# Side-chain replacements in a minibinder against a bacterial transposase DDE domain-containing protein

Target sequence: MKKTRFVSSDPELQLRGRLVRSLGALRKMLPGSFVERRRRCGRPNCRCADGQHLHSQYQLSVLAEGKLKTYNVPAAQAELVRHRVGLHRRFEKAAAMISALNLRRWLRQSKPREQ

Starting binder, 94 residues: MSAEVAAERLIDFIEDEMENLEEIVDLALQVGMPEEMKAFLRDMIRDFVEEEEDDVEEIREYAKNPREAEEYIAEYREKHAEVLERARELLRRL

Predicted starting complex, target first:
Amino acid sequence: MKKTRFVSSDPELQLRGRLVRSLGALRKMLPGSFVERRRRCGRPNCRCADGQHLHSQYQLSVLAEGKLKTYNVPAAQAELVRHRVGLHRRFEKAAAMISALNLRRWLRQSKPREQ
Amino acid sequence: MSAEVAAERLIDFIEDEMENLEEIVDLALQVGMPEEMKAFLRDMIRDFVEEEEDDVEEIREYAKNPREAEEYIAEYREKHAEVLERARELLRRL
Repeated sequence: MKKTRFVSSDPELQLRGRLVRSLGALRKMLPGSFVERRRRCGRPNCRCADGQHLHSQYQLSVLAEGKLKTYNVPAAQAELVRHRVGLHRRFEKAAAMISALNLRRWLRQSKPREQ
Repeated sequence: MSAEVAAERLIDFIEDEMENLEEIVDLALQVGMPEEMKAFLRDMIRDFVEEEEDDVEEIREYAKNPREAEEYIAEYREKHAEVLERARELLRRL
């Protein structure tokens, strides 16, 4: 049986552990995509009717249960929602970095054949 | 839960995470992580310090009145200013 070393002295494993710990900073993430759309309001006397002074509409689109759901985002919350959707993208990148580190270690130890 | 406890928790959290990021950068430089990892770390540090106003609003949610909230928000902002300077130093090292 291979003896398991205590891994706290390995700087690569320390790095992995600290990357996992930092996921807590992403805890307020929101799913989906944040989209700003420029639109005419439909009123004939509004400045947006000329197509050059469009209103901003903010939307959050989430794929849930196989269906795309779109939510209107109030302008006052637009920056917050944009930020929290960005946190989800950061989480995906963090998971990829941790996985890549684990792959490096597994390849080094196991030396599997590449196909 | 109170605004005082919420602020104390958030102050502790941003200090703990800042210390964690400092160690992450030290370790990443020590083991020679590739540029892709360094770019990720820069983005993570920037995103971390951009949460100030979100945290301030969390403190307000637990306050009994606006005057109470402002006292604890000021304590949080003081700590965040220290954290922001430390984050800027980390970004210079990366």

The site on this transposase DDE domain-containing protein is helical. Binder helix 1 lies along target P11, L15, R18 and their neighbors, while helix 2 runs past target M97, R90, H83 and L80.

All structures and binding outcomes here are computed, not measured. Each trial makes replacements in the incumbent, the best design so far, and is compared with it.

## Trial 1: D54F

Binder D54, in helix 2, forms salt bridges with target K28 and R84 and rests against L80. The predicted interface with D54F is likely better than the incumbent's, and the replacement is kept.

F54 packs against target E79, L80 and H83. Covering this patch with a broad ring appears to be worth more than the salt bridges, which water can weaken at a protein surface.

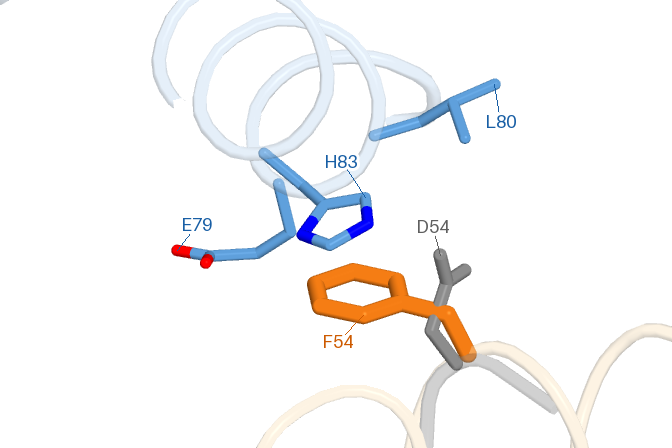
D54F beside target E79, L80 and H83, with the old binder laid onto the new pose (old side chain gray, new one orange, target residues blue). These views use one predicted model apiece and draw its polar contacts as dashes; the discussion ignores those that don't recur across predictions.

## Trial 2: G32L, M33F, E51D

In the binder's loop, G32 has no lasting target contact and M33 touches target L15 and L101. E51, in helix 2, hydrogen-bonds to target H83. With these replacements, the binder is predicted to hold the target more firmly, and all three carry forward.

The L32 backbone hydrogen-bonds to target R104, and F33 adds M97 to its nonpolar partners. D51 takes over the salt bridge to target R90 from binder D47. Any of these could explain the gain.

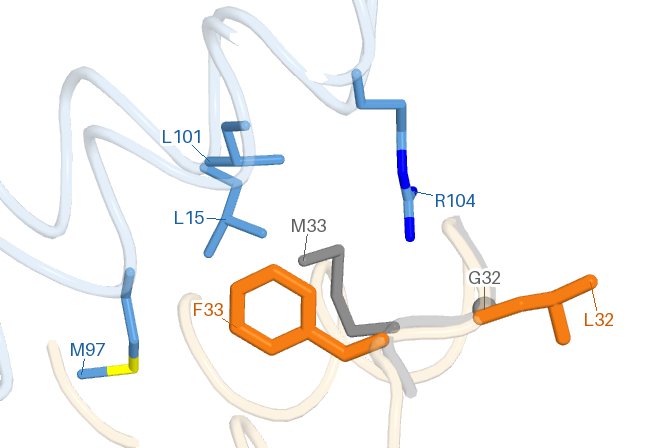
M33F and G32L with target L15, M97, L101 and R104.

## Trial 3: N20L, E23D, F48L

Binder N20, in helix 1, hydrogen-bonds to both the backbone and side chain of target R18 and packs against R21. E23 leans on R18, and F48 grazes target R90. The variant is predicted to be a far looser binder than the incumbent and is dropped.

L20 touches target R18, R21 and S22, but leucine's side chain cannot hydrogen-bond. D23 gains a salt bridge to R18, L48 makes no lasting contact, and the L32 and D51 links disappear. Losing the N20 hydrogen bonds is a plausible cause.

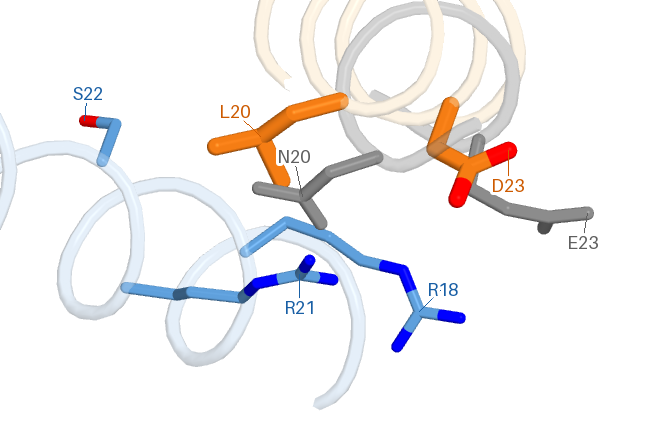
N20L and E23D with target R18, R21 and S22.

## Trial 4: E17L, V31T, P34Q

Binder V31 packs against target P11 and E12, and its backbone hydrogen-bonds to R104. E17 only brushes target S22, as P34 does R104. The modelled interface is likely far worse, so the incumbent stays.

The binder shifts. L17 reaches target A25, but T31 hardly meets P11, E12 or L15, and Q34 has no stable partner. A hydroxyl may suit position 31 poorly, or the loop may need proline's rigidity.

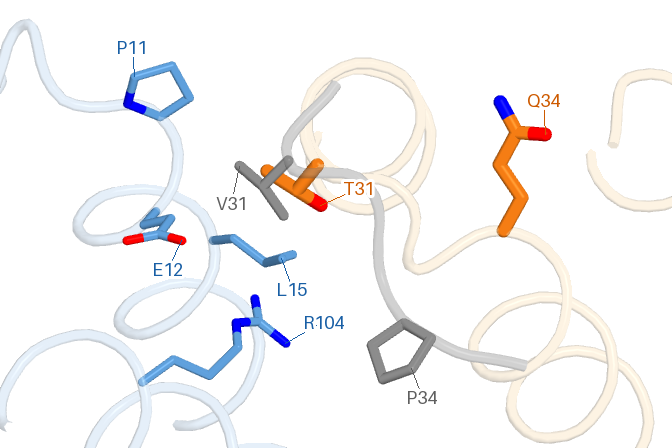
V31T and P34Q with target P11, E12, L15 and R104.

## Trial 5: N20D, L27M, F54Y

Binder N20 hydrogen-bonds to target R18, L27 sits against target P11, Q14 and L15, and F54 covers target L80 and H83. With these replacements, the predicted hold is far weaker, and none is kept.

No reliable pose emerges, so new contacts cannot be read. Aspartate resembles asparagine in shape but lacks the amide NH₂ that can donate to a backbone carbonyl, which may matter at R18.

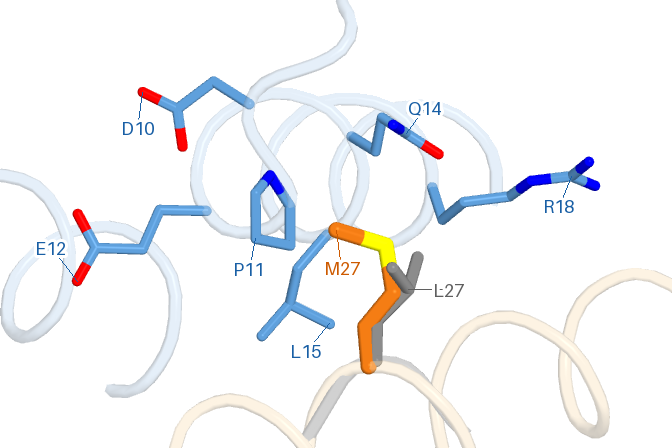
L27M, with the variant laid onto the earlier design's pose, beside target D10, P11, E12, Q14, L15 and R18.

## Trial 6: M37L

Binder M37, early in helix 2, packs against target M97. The resulting design is expected to bind more loosely than the incumbent and is set aside.

L37 still touches M97. Nearby, binder V31 loses its hydrogen bond to target R104, and F40 trades target A96 for A94. The shorter, branched side chain may alter the local fit, though the contacts give no clear cause.

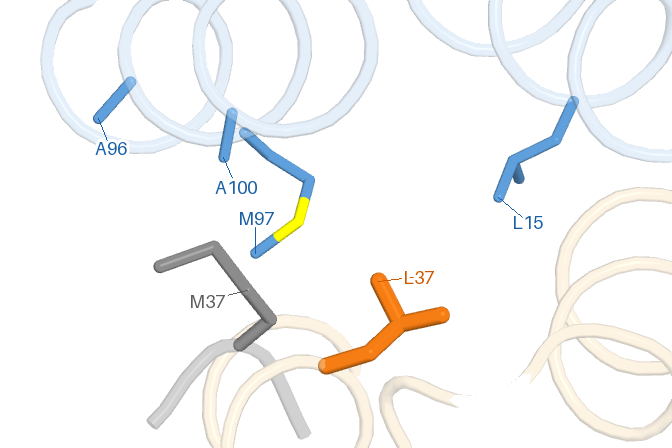
M37L with target L15, A96, M97 and A100.

## Trial 7: L27Q, M37Q, F48M

Binder L27 contacts target P11, Q14 and L15, M37 contacts target M97, and F48 skims target R90. The predicted interface is likely far worse, and the incumbent stands.

Q27 hydrogen-bonds to target Q14 but leaves L15, while Q37 and M48 make no sustained contact. The pose moves, and binder I24 loses target L15 and L19. Polar amides probably cover this nonpolar surface poorly.

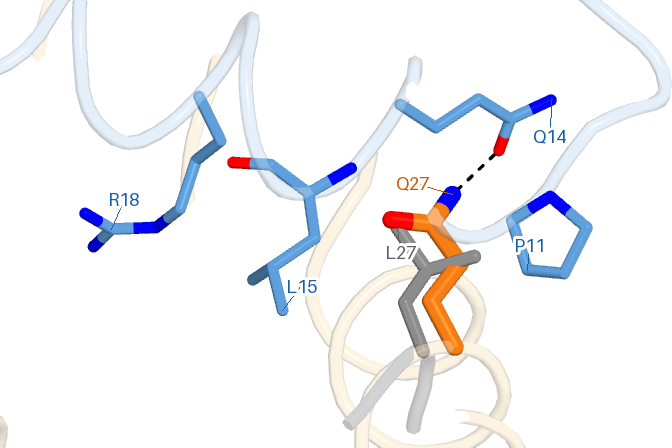
L27Q with target P11, Q14, L15 and R18.

## Trial 8: L32G, F33L, F54H

The binder's L32 backbone bonds to target R104, F33 touches target L15, M97 and L101, and F54 touches target L80 and H83. With these replacements, the binder is predicted to hold about as firmly. The incumbent is retained.

G32 loses the bond, L33 keeps only L15, and H54 keeps only H83. New hydrogen bonds from binder E17 and N20 to target S22 may compensate, or the lost contacts may contribute less than they seem to.

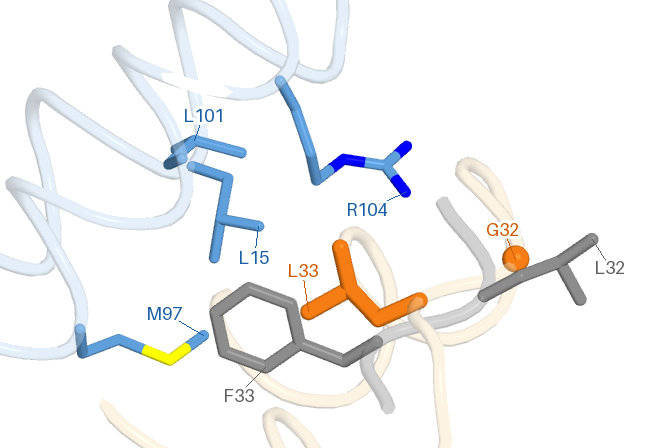
F33L and L32G with target L15, M97, L101 and R104.

## Trial 9: F13I, N20Y, Q30W

Along binder helix 1, F13 touches target A25, N20 bonds to target R18, and Q30 touches target P11. The variant is computed to be a far looser binder and is discarded.

It has no dependable pose. Tyrosine may be too long to reproduce the N20 hydrogen bonds, although either companion replacement could contribute.

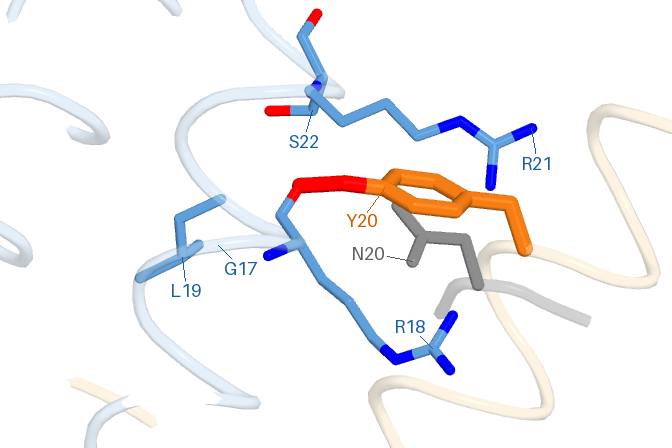
N20Y with target G17, R18, L19, R21 and S22.

## Trial 10: N20D, F33Q, F48Q

Binder N20 bonds to target R18, F33 lies against target L15, M97 and L101, and F48 lightly touches target R90. The modelled interface is likely far worse, leaving the incumbent in place.

The pose is again uncertain. N20D recurs with different companions, which adds suspicion without isolating it, since two nonpolar rings also become polar amides.

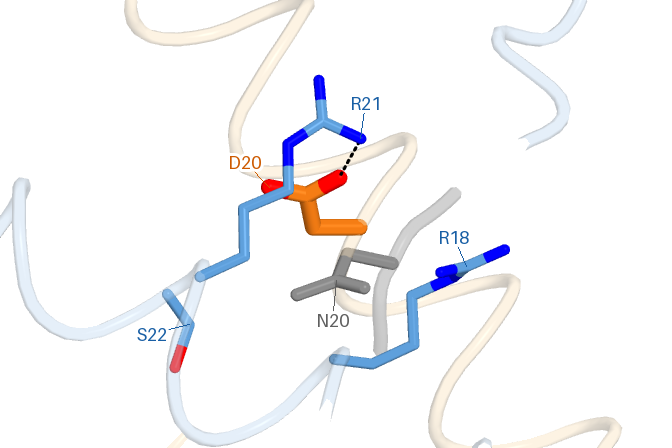
N20D with target R18, R21 and S22.

## Trial 11: N20Q, I24W, A28F

Beside the N20 bonds to target R18, binder I24 nestles against target L15, R18 and L19, and A28 just reaches L15. With these replacements, the predicted grip is far weaker, and the variant is dropped.

No trustworthy pose is found. Glutamine keeps the amide but extends it by a carbon, and the large rings may crowd helix 1 away from the target.

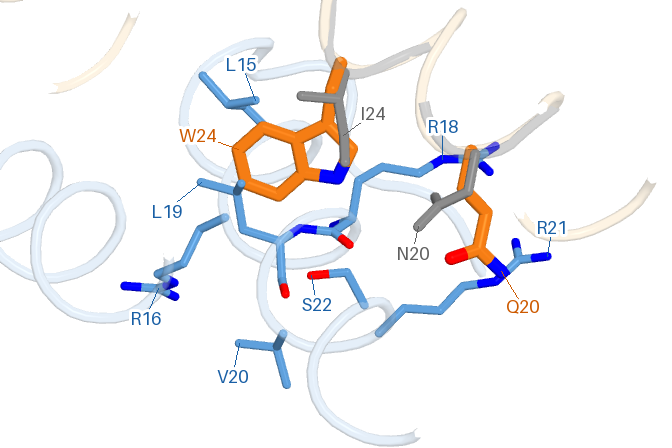
I24W and N20Q, with the variant laid onto the earlier design's pose, beside target L15, R16, R18, L19, V20, R21 and S22.

## Trial 12: L27V, A28W, L32Q

Binder L27 packs against target P11, Q14 and L15, A28 grazes L15, and the L32 backbone bonds to target R104. This design is predicted to bind far more loosely and is not kept.

V27 no longer reaches L15, W28 and Q32 find no lasting partner, and binder Q30 and V31 lose contacts. As with Q27, losing L15 accompanies the decline, suggesting that leucine's shape matters here.

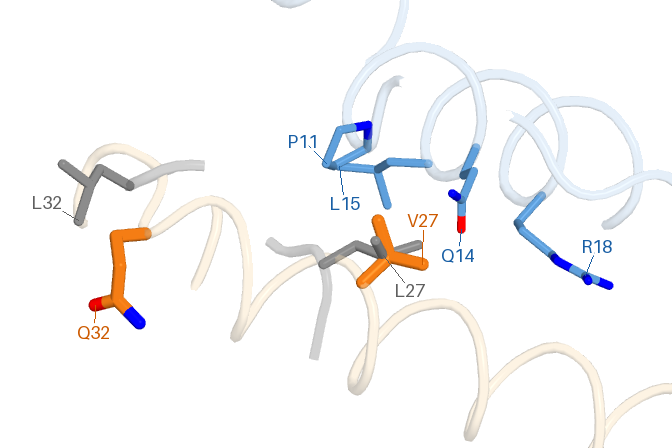
L27V and L32Q with target P11, Q14, L15 and R18.

## Trial 13: L21Y, E57V, E58L

Binder L21, in helix 1, and E57 and E58, in helix 2, have no persistent target contact in the incumbent. The predicted interface is likely better, and this variant becomes the incumbent.

V57 brushes target E79, while Y21 and L58 stay out of contact. Binder M44 now packs against target K93 and M97, and N20 packs less against R18 but keeps its hydrogen bonds. The effect may be indirect, as the replaced residues' contacts do not explain it.

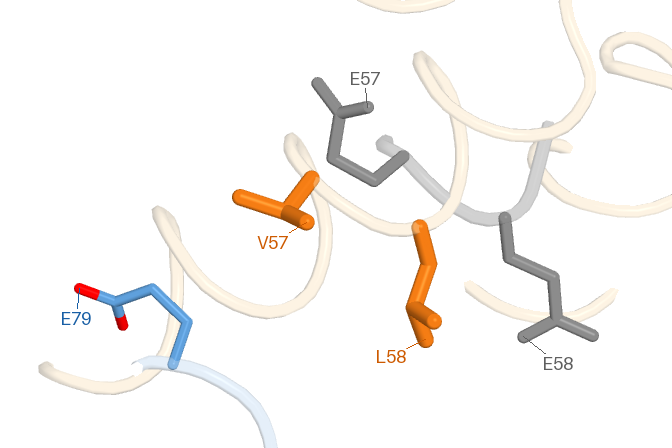
E57V and E58L with target E79.

## Trial 14: D43E, D55A, L84A

Binder D43 packs against target K93 and forms a salt bridge with it. D55 and L84, the latter in helix 3, make no regular target contact. With these replacements, the expected hold is about as firm, and the incumbent stays.

E43 preserves both interactions, and neither alanine engages the target. The flexible lysine can probably accommodate either acid. Binder E53, V57 and L58 gain contacts around target E79 and L80 without evident benefit.

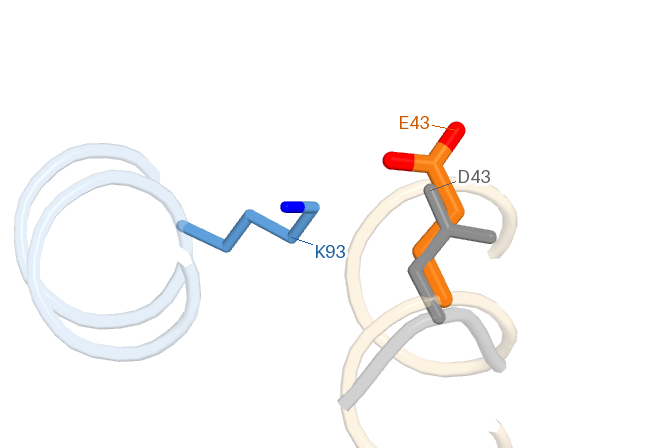
D43E with target K93.

## Trial 15: F40I

Binder F40, in helix 2, covers target K93, A96 and M97. The variant is predicted to bind about as tightly as the incumbent and is not adopted.

I40 keeps K93 and M97 but loses A96. Binder D43 loses its salt bridge, and M44 leaves M97. This single replacement suggests that position 40 does not require a ring.

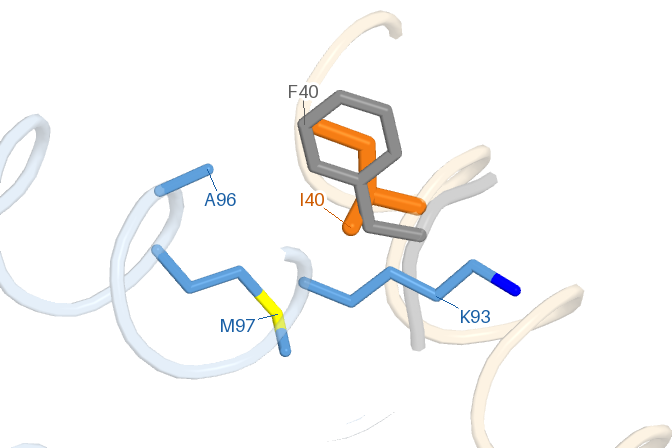
F40I with target K93, A96 and M97.

## Trial 16: Y21D, I24L, F40L

Binder Y21 has no stable target contact, I24 meets target L15, R18 and L19, and F40 meets target K93, A96 and M97. The modelled interface is likely far worse, so the incumbent remains.

No convincing pose results. Leucine branches differently from isoleucine and may fit position 24 poorly, while aspartate at 21 could destabilize the binder's helix. Neither these effects nor that of F40L can be separated.

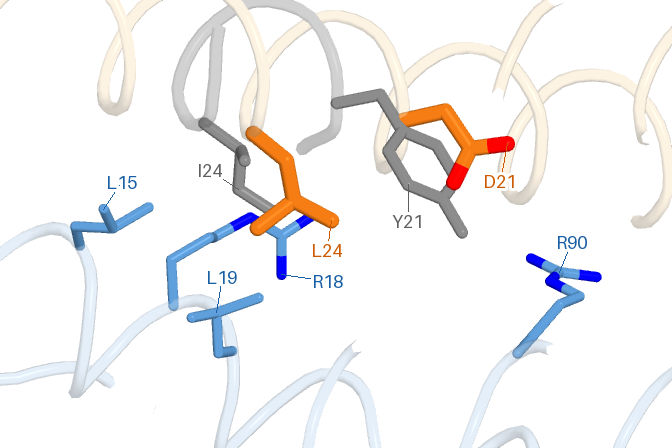
I24L and Y21D with target L15, R18, L19 and R90.

## Trial 17: M37L, F40I, D43E

Binder M37 touches target M97 and A100, F40 covers target K93, A96 and M97, and D43 pairs with K93. With these replacements, the binder is predicted to hold about as firmly, and the incumbent is unchanged.

L37 keeps only A100, I40 keeps K93 and M97, and E43 touches K93 without a salt bridge. M37L lowers predicted binding alone in trial 6, so its cost seems to depend on the surrounding sequence.

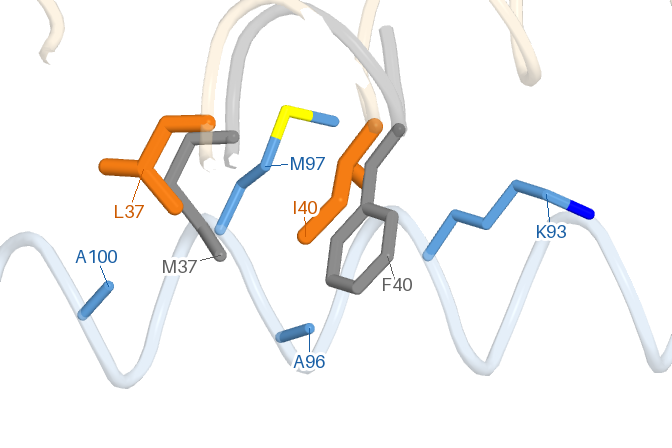
F40I and M37L with target K93, A96, M97 and A100.

## The best design

The best design comes from trial 13 and carries L21Y, G32L, M33F, E51D, D54F, E57V and E58L. Its predicted binding is far better than the starting binder's, and its interface is modelled with confidence.

Final sequence: MSAEVAAERLIDFIEDEMENYEEIVDLALQVLFPEEMKAFLRDMIRDFVEDEEFDVVLIREYAKNPREAEEYIAEYREKHAEVLERARELLRRL

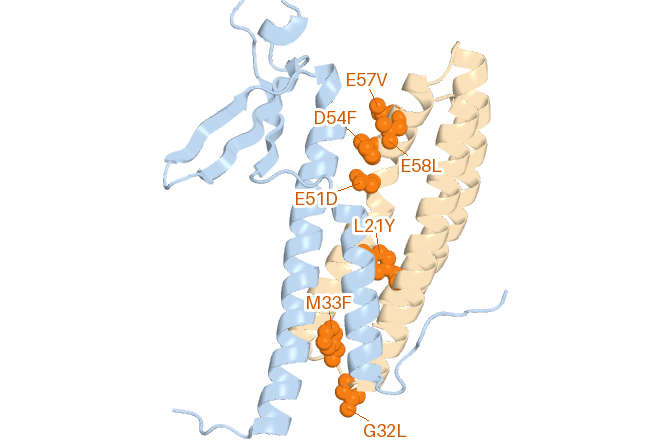
The whole final complex, with the target pale blue, the binder pale orange and side chains that differ from the start as orange spheres.

## What this target wants from a binder

On binder helix 1, the predictions favor asparagine at 20 to hydrogen-bond with target R18, and snug aliphatic side chains, I24, L27 and V31, along target P11, L15 and L19. Every variant altering one of these positions fares far worse, as does every one altering A28 or F48, though always with other replacements present.

In the loop and helix 2, they favor nonpolar side chains at 33, 37, 40 and 44 around target M97, with some freedom of size. Phenylalanine is preferred to aspartate at 54, against target L80 and H83, and this is the only gain traced to a single replacement. Acids at 43 and 51 complement target K93 and R90, although the K93 salt bridge appears dispensable, as do the loop's hydrogen bonds to target R104.

The predictions argue against large rings at 24 or 28, polar side chains on the nonpolar patch, and assuming that a similar residue can stand in at 20, 24 or 27. A new salt bridge or hydrogen bond is no assurance of better predicted binding when the fit of helix 1 is disturbed.